Our target was 50S ribosomal protein L13, with this sequence: MTIIKTHTGTVITKDGPQVKKLHQTVRMWVVGKNEFYHKGTGRRHFAENTRRRLLLDTIKPIGVKHV

We started from an antibody Fv, with these heavy and light variable domains: VH: QVQLQESGPGLVKPSETLSLTCTVSGGSISDDDSLWGWIRQPPGKGLEWIGSIYSDESTKYNPSLKSRVTISVDTSKNQFSLKMNSMTAADTAVYYCARFQPEESVSPYIDVYVFFDYWGQGTLVTVSS VL: QSALTQPPSVSGAPGQRVAISCTGSSADVLAGLAVHWYQQLPRTAPKLLIYGNNKRSSGVPDRFSGSQSGTSASLVITGLQPEDEADYFCQSEPLYTYNLVFGTGTKVTVL

The two are predicted to dock like this:
């Protein structure tokens, strides 16, 4: 199944900030296929006490250029 | 294929600390996508999730066990481990290591599934004086 | 753990249909959650059977099926075979906490 990414956002990782492509579900932002972040907090799903976080204020739609 | 194997002592004295290691082969713990975790099963009884870890060392623990459980990962050895303090006879069980992945749900009601897709063979840990 | 309740045992003759229920301890524990099922053959580790209520894991025969409605989920085995004699566990995670919870387990006996 091909997953279409609709937004970009910055994820704080152990290797520093990284810009990632996102798509969304009702409650989550999704990086790649299996990397889920809660829309309310930017925290990674099923993780506690982590610095890994999607910075919610960096999320922007991917632009579409009309021809 | 991903394979998991538990190792550690089969006998632990009451009040002592259990220490188990899971060695992963056929795949890499350093991938950020998967969770690696521990489940236990007392003889003749059901399954209990203990906790899990991502390769970035972030964890989630069963609240009933959290005060005495530590899970850690060593990506250089492709291993993850369990420490459980203050063992009692009630902790006698088969301990399984497992991999599970968060997976996007196609349901409108549930955003993500979490299930255990690869299991080790299990190791019996007996707590006895 | 009492969050997901299963019957202790069910039985059937070869070729028959058996069903295993998985019920939340309160009305809002299982509703809207995904349920996964594991088969545990004697003296072996559990094996994923069904995920996301009704999706079969790789290599699982189509005589195994799952469903979820309201506060209950069900695993159905049609055409029961002797090798289906095993323990079966459901698993889900309650909303908000996401703590993983297993069912109490059901022993399937083939008569």
């Amino acid at each position: 199944m091909t997953i279409i990414k609709t937004h970009t956002g910055t994820v704080i990782t152990k290797d520093g900030p990284q810009v990632k492509k996102l798509h969304q579900t009702v409650r989550m932002w999704v990086v790649g296929k299996n990397e889920f972040y809660h829309k309310g907090t930017g925290r990674r799903h099923f993780a506690e006490n982590t610095r890994r976080r999607l910075l919610l204020d960096t999320i922007k739609p991917i632009g579409v250029k009309h021809v | 294929q991903v394979q998991l194997q538990e190792s550690g002592p089969g006998l632990v004295k009451p009040s002592e600390t259990l220490s188990l290691t899971c060695t992963v082969s056929g795949g890499s713990i350093s991938d950020d996508d998967s969770l690696w975790g521990w489940i236990r099963q007392p003889p003749g009884k059901g399954l209990e999730w203990i906790g899990s870890i991502y390769s970035d060392e972030s964890t989630k623990y069963n609240p009933s066990l959290k005060s005495r459980v530590t899970i850690s990962v060593d990506t250089s050895k492709n291993q993850f481990s369990l420490k459980m303090n203050s063992m009692t006879a009630a902790d006698t069980a088969v301990y399984y290591c497992a991999r599970f992945q968060p997976e996007e749900s196609v349901s409108p009601y549930i955003d993500v599934y979490v299930f255990f897709d690869y299991w080790g063979q299990g190791t019996l840990v007996t707590v006895s004086s | 753990q009492s969050a997901l309740t299963q019957p202790p045992s069910v039985s059937g003759a070869p070729g028959q249909r058996v069903a295993i229920s998985c019920t939340g301890s309160s009305a809002d524990v299982l509703a809207g959650l995904a349920v996964h099922w594991y088969q545990q053959l004697p003296r072996t580790a559990p094996k994923l059977l069904i995920y996301g209520n009704n999706k079969r894991s790789s290599g699982v025969p189509d005589r195994f099926s799952g469903s979820q409605s309201g506060t209950s989920a069900s695993l159905v085995i049609t055409g029961l075979q002797p090798e289906d004699e095993a323990d079966y566990f459901c698993q889900s995670e309650p909303l908000y906490t996401y703590n993983l919870v297993f069912g109490t387990g059901t022993k399937v006996t083939v008569l």

Numbering runs sequentially along each chain. I'll call antibody residues heavy or light, and any residue without that label is the target's. Every structure and binding outcome here was predicted from modeled complexes, and none was measured.

The site combined strands and loops. Heavy CDR-H3 reached His23, Phe36 and the stretch from Thr25 to Met28, while CDR-H1 and CDR-H2 faced Asn34, the loop from Arg44 to Thr50, and Arg52. Both chains met His45 and Phe46. Each mutant was compared with the parent, meaning the best design up to that point.

Carrying heavy Y61T/E104S, the modeled complex appeared far less stable than the parent's. Heavy Glu104, in CDR-H3, had hydrogen-bonded to His23 and rested against Thr25 and Phe36, whereas the short serine only grazed Lys33. Heavy Thr61, in CDR-H2, gained a backbone hydrogen bond to Glu48, so the lost reach of the glutamate was the likelier cause.

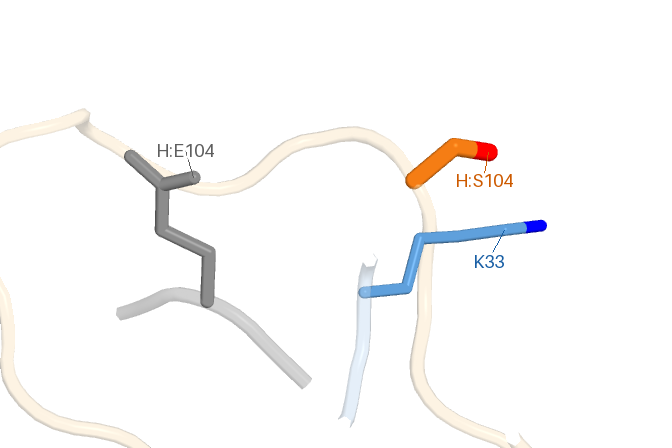
Heavy E104S near Lys33, with the old side chain gray, the new one orange and target residues blue. Only one of the repeated predictions is pictured each time, with dashes for its possible hydrogen bonds; the text goes by what most predictions agree on, which may be fewer bonds.

Heavy L35F/E104Q placed below the parent in predicted binding. Heavy Phe35, in CDR-H1, kept the leucine's contact with Phe46 and added Asn34. Heavy Gln104 lay against Ile3, Gly32, Lys33 and Phe36, but made no hydrogen bond to His23. That bond may have mattered more than extra surface, though either substitution could have been responsible.

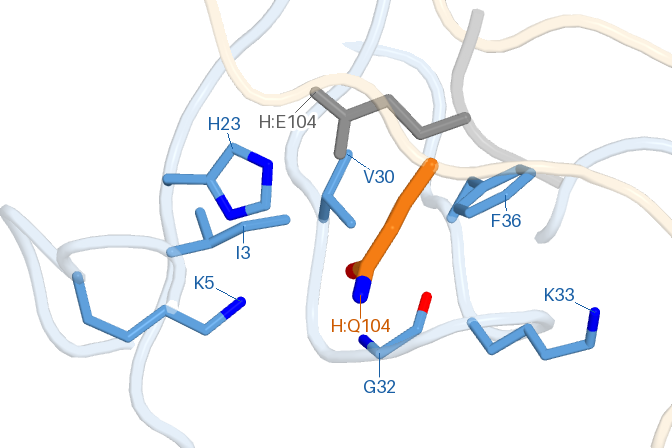
Heavy E104Q among Ile3, His23, Gly32, Lys33 and Phe36.

The complex bearing heavy S52D/E103D was likely much looser than the parent's. Heavy Ser52, in CDR-H2, had only brushed Phe46, and the aspartate pressed against it. Shortening heavy Glu103, in CDR-H3, removed faint contacts with Asn34 and Phe36. Burying a charge beside an aromatic ring costs water without offering a partner, which could explain the drop.

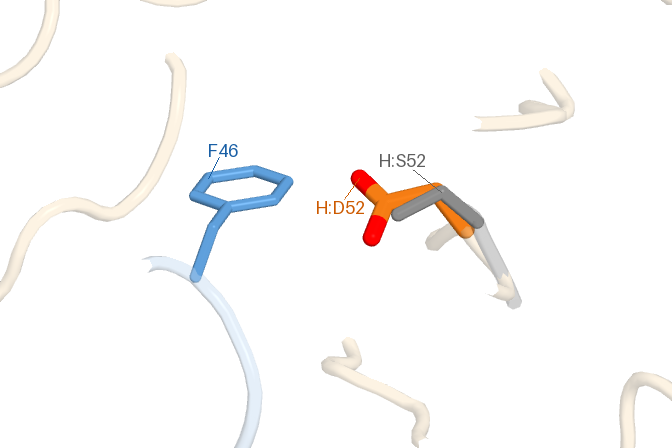
Heavy S52D beside Phe46.

Heavy D33N/D56N brought a steep decline in predicted binding. In CDR-H1, heavy Asn33 removed a negative charge near Glu35 and made a backbone hydrogen bond to Asn34, both seemingly harmless changes. In CDR-H2, however, heavy Asn56 gave up the aspartate's salt bridge to Arg52 and merely skimmed Arg44. The missing charge there was the more plausible culprit.

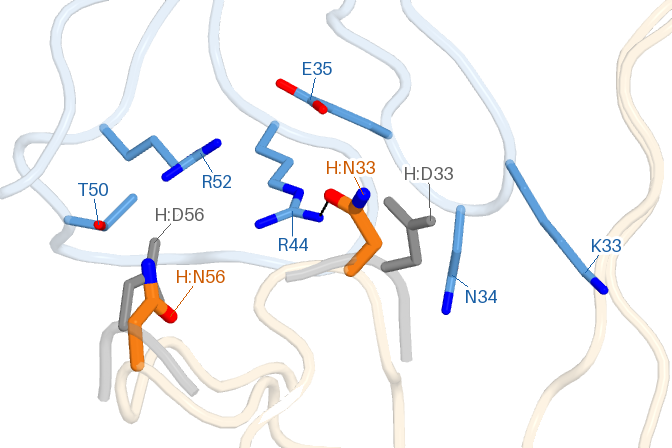
Heavy D33N/D56N with Asn34, Glu35, Arg44 and Arg52.

Heavy D111L with light Y98W was predicted to reduce affinity sharply. Heavy Asp111, in CDR-H3, had formed a salt bridge with Arg27 and hydrogen bonds to Thr25 and the backbone of Val26 and Arg27. Leucine can do none of that, and it made no lasting contact. Light Trp98, in CDR-L3, kept the tyrosine's contact with His45 but lost His38, apparently the smaller sacrifice.

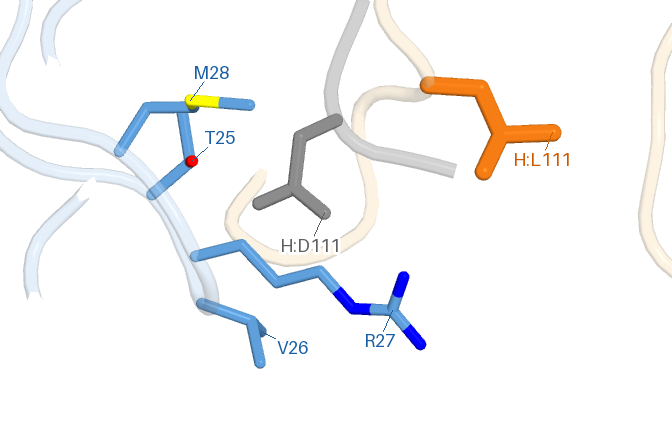
Heavy D111L beside Thr25, Val26, Arg27 and Met28.

The computed effect of heavy Y61F with light Y98M was roughly neutral, and the parent stayed. Heavy Phe61 grazed Glu48 just as the tyrosine had. Light Met98 traded close contact with His38 and His45 for a faint touch on His45 and Phe46. Neither tyrosine seemed essential.

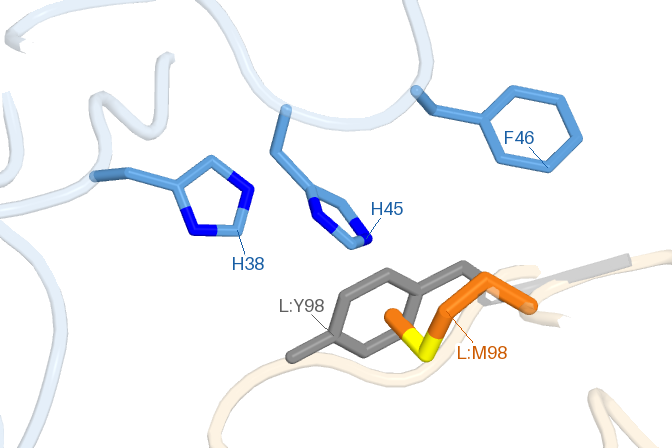
Light Y98M near His38, His45 and Phe46.

With heavy D33L/D56N, the predicted complex looked far less stable than the parent's. No reliable pose emerged, so I can't describe new contacts. Chemically, the pair again removed the charge facing Arg52, and it put a hydrophobic side chain beside polar Asn34 and Glu35.

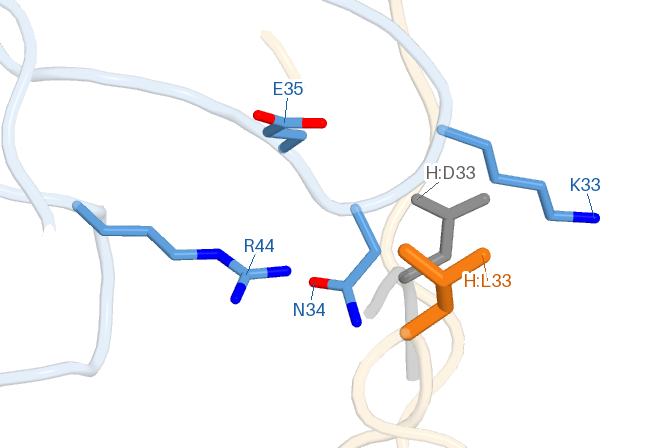
Heavy D33L with Lys33, Asn34, Glu35 and Arg44.

Heavy D56L/D111E fell far below the parent in computed binding, and its placement was also uncertain. Leucine could not replace the salt bridge to Arg52. Glutamate kept the charge at heavy position 111, but its extra carbon may have fitted poorly against Thr25 through Arg27.

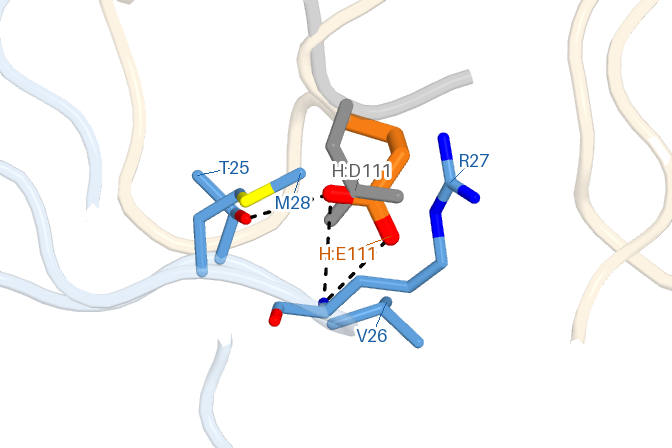
Heavy D111E with Thr25, Val26, Arg27 and Met28.

Heavy Y54D/D56N gave a complex expected to be much looser than the parent's. Heavy Tyr54, in CDR-H2, had lain against Arg44 and Ala47 and hydrogen-bonded to the His45 backbone. The aspartate only brushed Asn34 and Arg44, and heavy Asn56 held no stable contact. The pose shifted, and heavy Trp49 left Phe46. Moving the negative charge two positions along evidently did not make up for these losses.

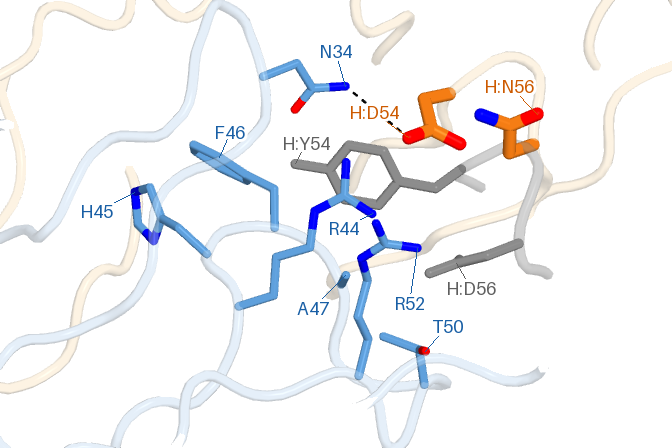
Heavy Y54D/D56N with Arg44, His45, Ala47 and Arg52.

Introducing heavy D33R/D56L produced a large decline in predicted binding, with no trustworthy pose. Arginine might have paired with Glu35, but Lys33 and Arg44 were also nearby and could have repelled it. Meanwhile, the acid facing Arg52 was gone once more.

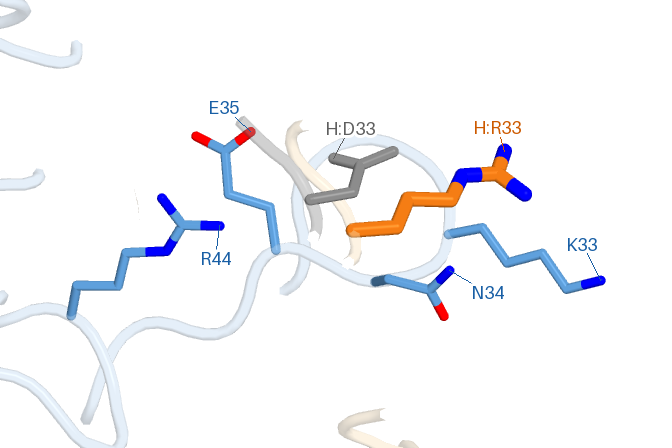
Heavy D33R, laid onto the earlier design's pose, with Lys33, Asn34, Glu35 and Arg44.

Heavy S58D/V114I was predicted to enhance affinity, and it became the parent. In CDR-H2, heavy Ser58 had simply rested on Thr50, whereas the aspartate formed salt bridges with Arg44 and Arg52 and a hydrogen bond to Asn49. In CDR-H3, heavy Val114 had skimmed His45, and the larger isoleucine reached Phe46. Both changes suited their surroundings, and together they apparently outweighed the loss of the salt bridge from heavy Lys60 to Glu48.

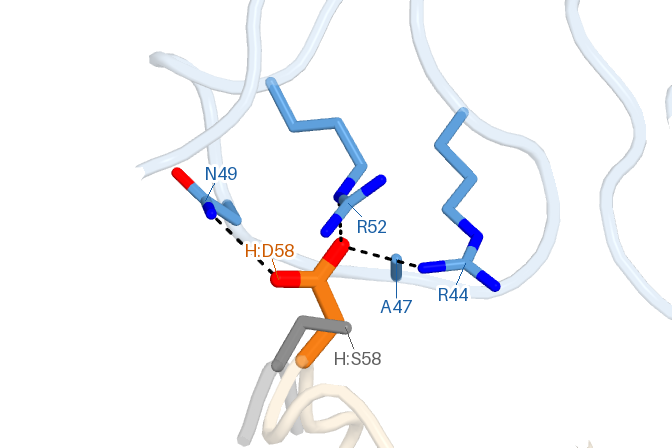
Heavy S58D with Arg44, Ala47, Asn49 and Arg52.

The modeled effect of heavy D58Y/Y109D was strongly detrimental, and no dependable pose was found. Heavy Tyr109, in CDR-H3, had made only glancing contact with Arg27. Heavy Asp58 had more to lose, since a bulky, neutral ring could not reproduce its salt bridges.

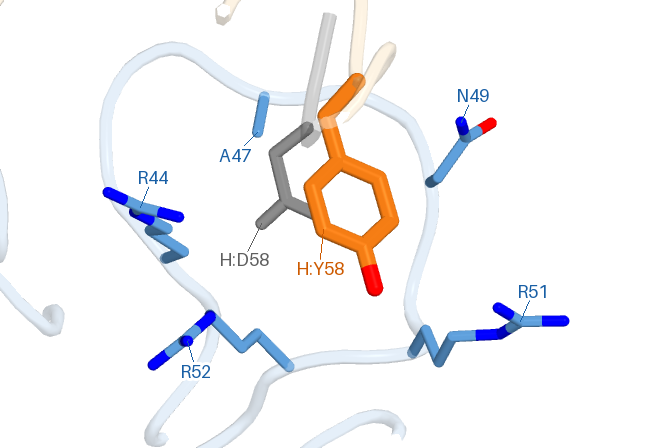
Heavy D58Y with Arg44, Asn49, Arg51 and Arg52.

Carrying heavy E57D/Y109D, the modeled complex appeared less stable than the parent's. Heavy Asp57, in CDR-H2, lost the glutamate's faint contact with Lys14. Heavy Asp109 grazed Val26 and found no salt bridge to Arg27. Heavy Asp58 also turned from Asn49 and Arg52 toward Thr50, but these contacts did not clearly explain the decline.

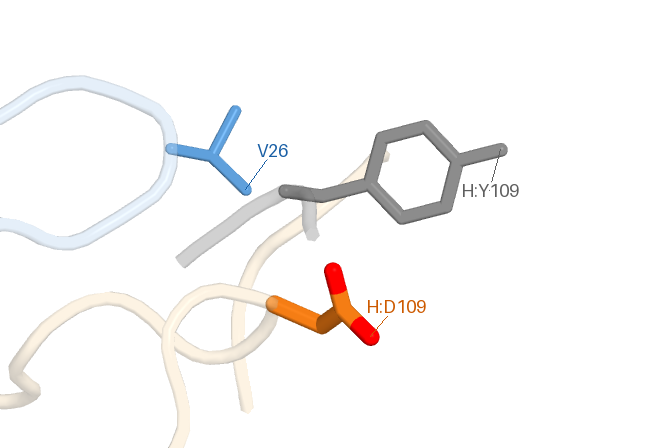
Heavy Y109D near Val26.

Heavy D58S/D111E landed far below the parent in predicted binding. Heavy Ser58 returned to Thr50 without the salt bridges. Heavy Glu111 still bonded to Thr25 and Arg27, but lost the Val26 backbone and Met28, and heavy Glu104 let go of His23. The longer acid may have disturbed CDR-H3, although the reversion at heavy position 58 could have shared the blame.

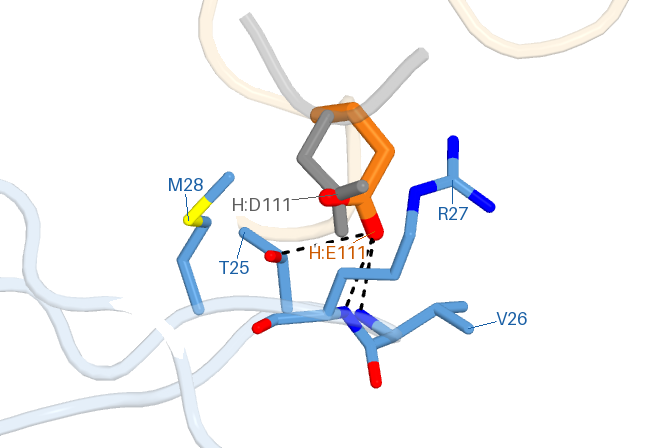
Heavy D111E beside Thr25, Val26, Arg27 and Met28.

The complex bearing heavy D33N/P102I was likely tighter than the parent's, and this mutant became the new parent. Heavy Asn33 kept the backbone bond to Asn34 and added hydrogen bonds to Glu35 and Arg44, as an amide that both donates and accepts can do. In CDR-H3, heavy Pro102 had leaned on Asn34. The isoleucine bonded to that residue through its backbone and nestled against Phe36 and Phe46. Heavy Asp58 exchanged Asn49 and Arg52 for Thr50, yet kept Arg44. D33N had fared badly alongside D56N, which pointed further suspicion at losing heavy Asp56, though the parent differed too.

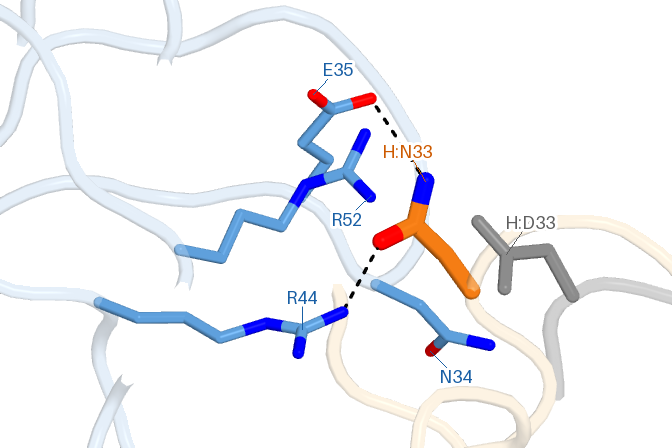
Heavy D33N with Asn34, Glu35, Arg44 and Arg52.

Heavy E103R/V106P gave no real shift in predicted binding, so the parent was kept. Heavy Glu103 had just brushed Phe36, and the arginine lay against Lys33, where added contact may have offset the like charges. Heavy position 106, also in CDR-H3, had no lasting contact as either valine or proline.

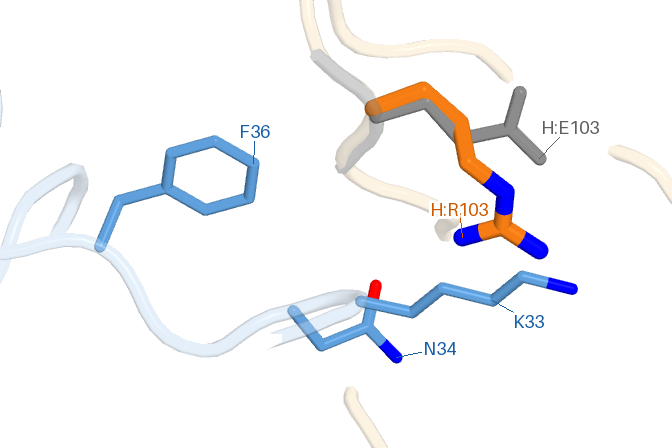
Heavy E103R near Lys33, Asn34 and Phe36.

Heavy E103R with light L33T was predicted to roughly preserve affinity, and was not carried forward. The arginine again met Lys33, while light position 33, in CDR-L1, stayed clear of the target before and after. Heavy Ile102 lost Phe46 and light Leu95 gained Arg27, with little apparent net effect.

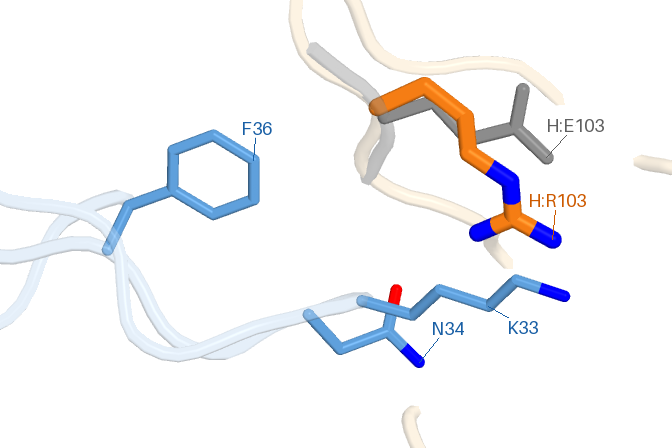
Heavy E103R with Lys33, Asn34 and Phe36.

The best design overall carried heavy D33N/S58D/P102I/V114I. It had a confidently modeled interface and far better predicted binding than the start.

Here is its sequence: VH: QVQLQESGPGLVKPSETLSLTCTVSGGSISDDNSLWGWIRQPPGKGLEWIGSIYSDEDTKYNPSLKSRVTISVDTSKNQFSLKMNSMTAADTAVYYCARFQIEESVSPYIDVYIFFDYWGQGTLVTVSS VL: QSALTQPPSVSGAPGQRVAISCTGSSADVLAGLAVHWYQQLPRTAPKLLIYGNNKRSSGVPDRFSGSQSGTSASLVITGLQPEDEADYFCQSEPLYTYNLVFGTGTKVTVL

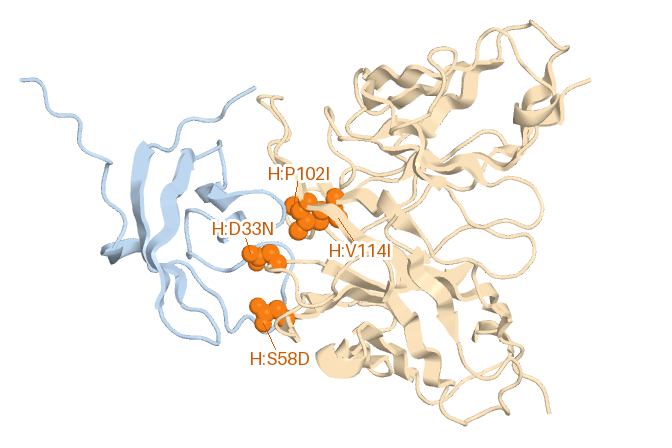
The whole final complex, with the target pale blue, the binder pale orange and side chains that differ from the start as orange spheres.

So what did this target want? Substitutions always came in pairs, so single-position lessons remain inferences. The predictions favored short acids at its basic patches: heavy Asp56 and Asp58 facing Arg44 and Arg52, and heavy Asp111 fitted to Thr25 through Arg27. They also favored heavy Glu104 reaching His23, heavy Tyr54 against Arg44 and the His45 backbone, and a neutral amide at heavy position 33 between Glu35 and Arg44. Around Phe36 and Phe46 they favored hydrophobic side chains, with isoleucines at heavy positions 102 and 114 joining heavy Leu35, Trp49 and Val112 and light Leu100.

The changes to avoid, by these predictions, were neutralizing those acids, lengthening heavy Asp111, shrinking heavy Tyr54 and placing a charge against Phe46. Heavy positions 61, 103 and 106 and light positions 33 and 98 tolerated some substitutions, but offered no predicted gain.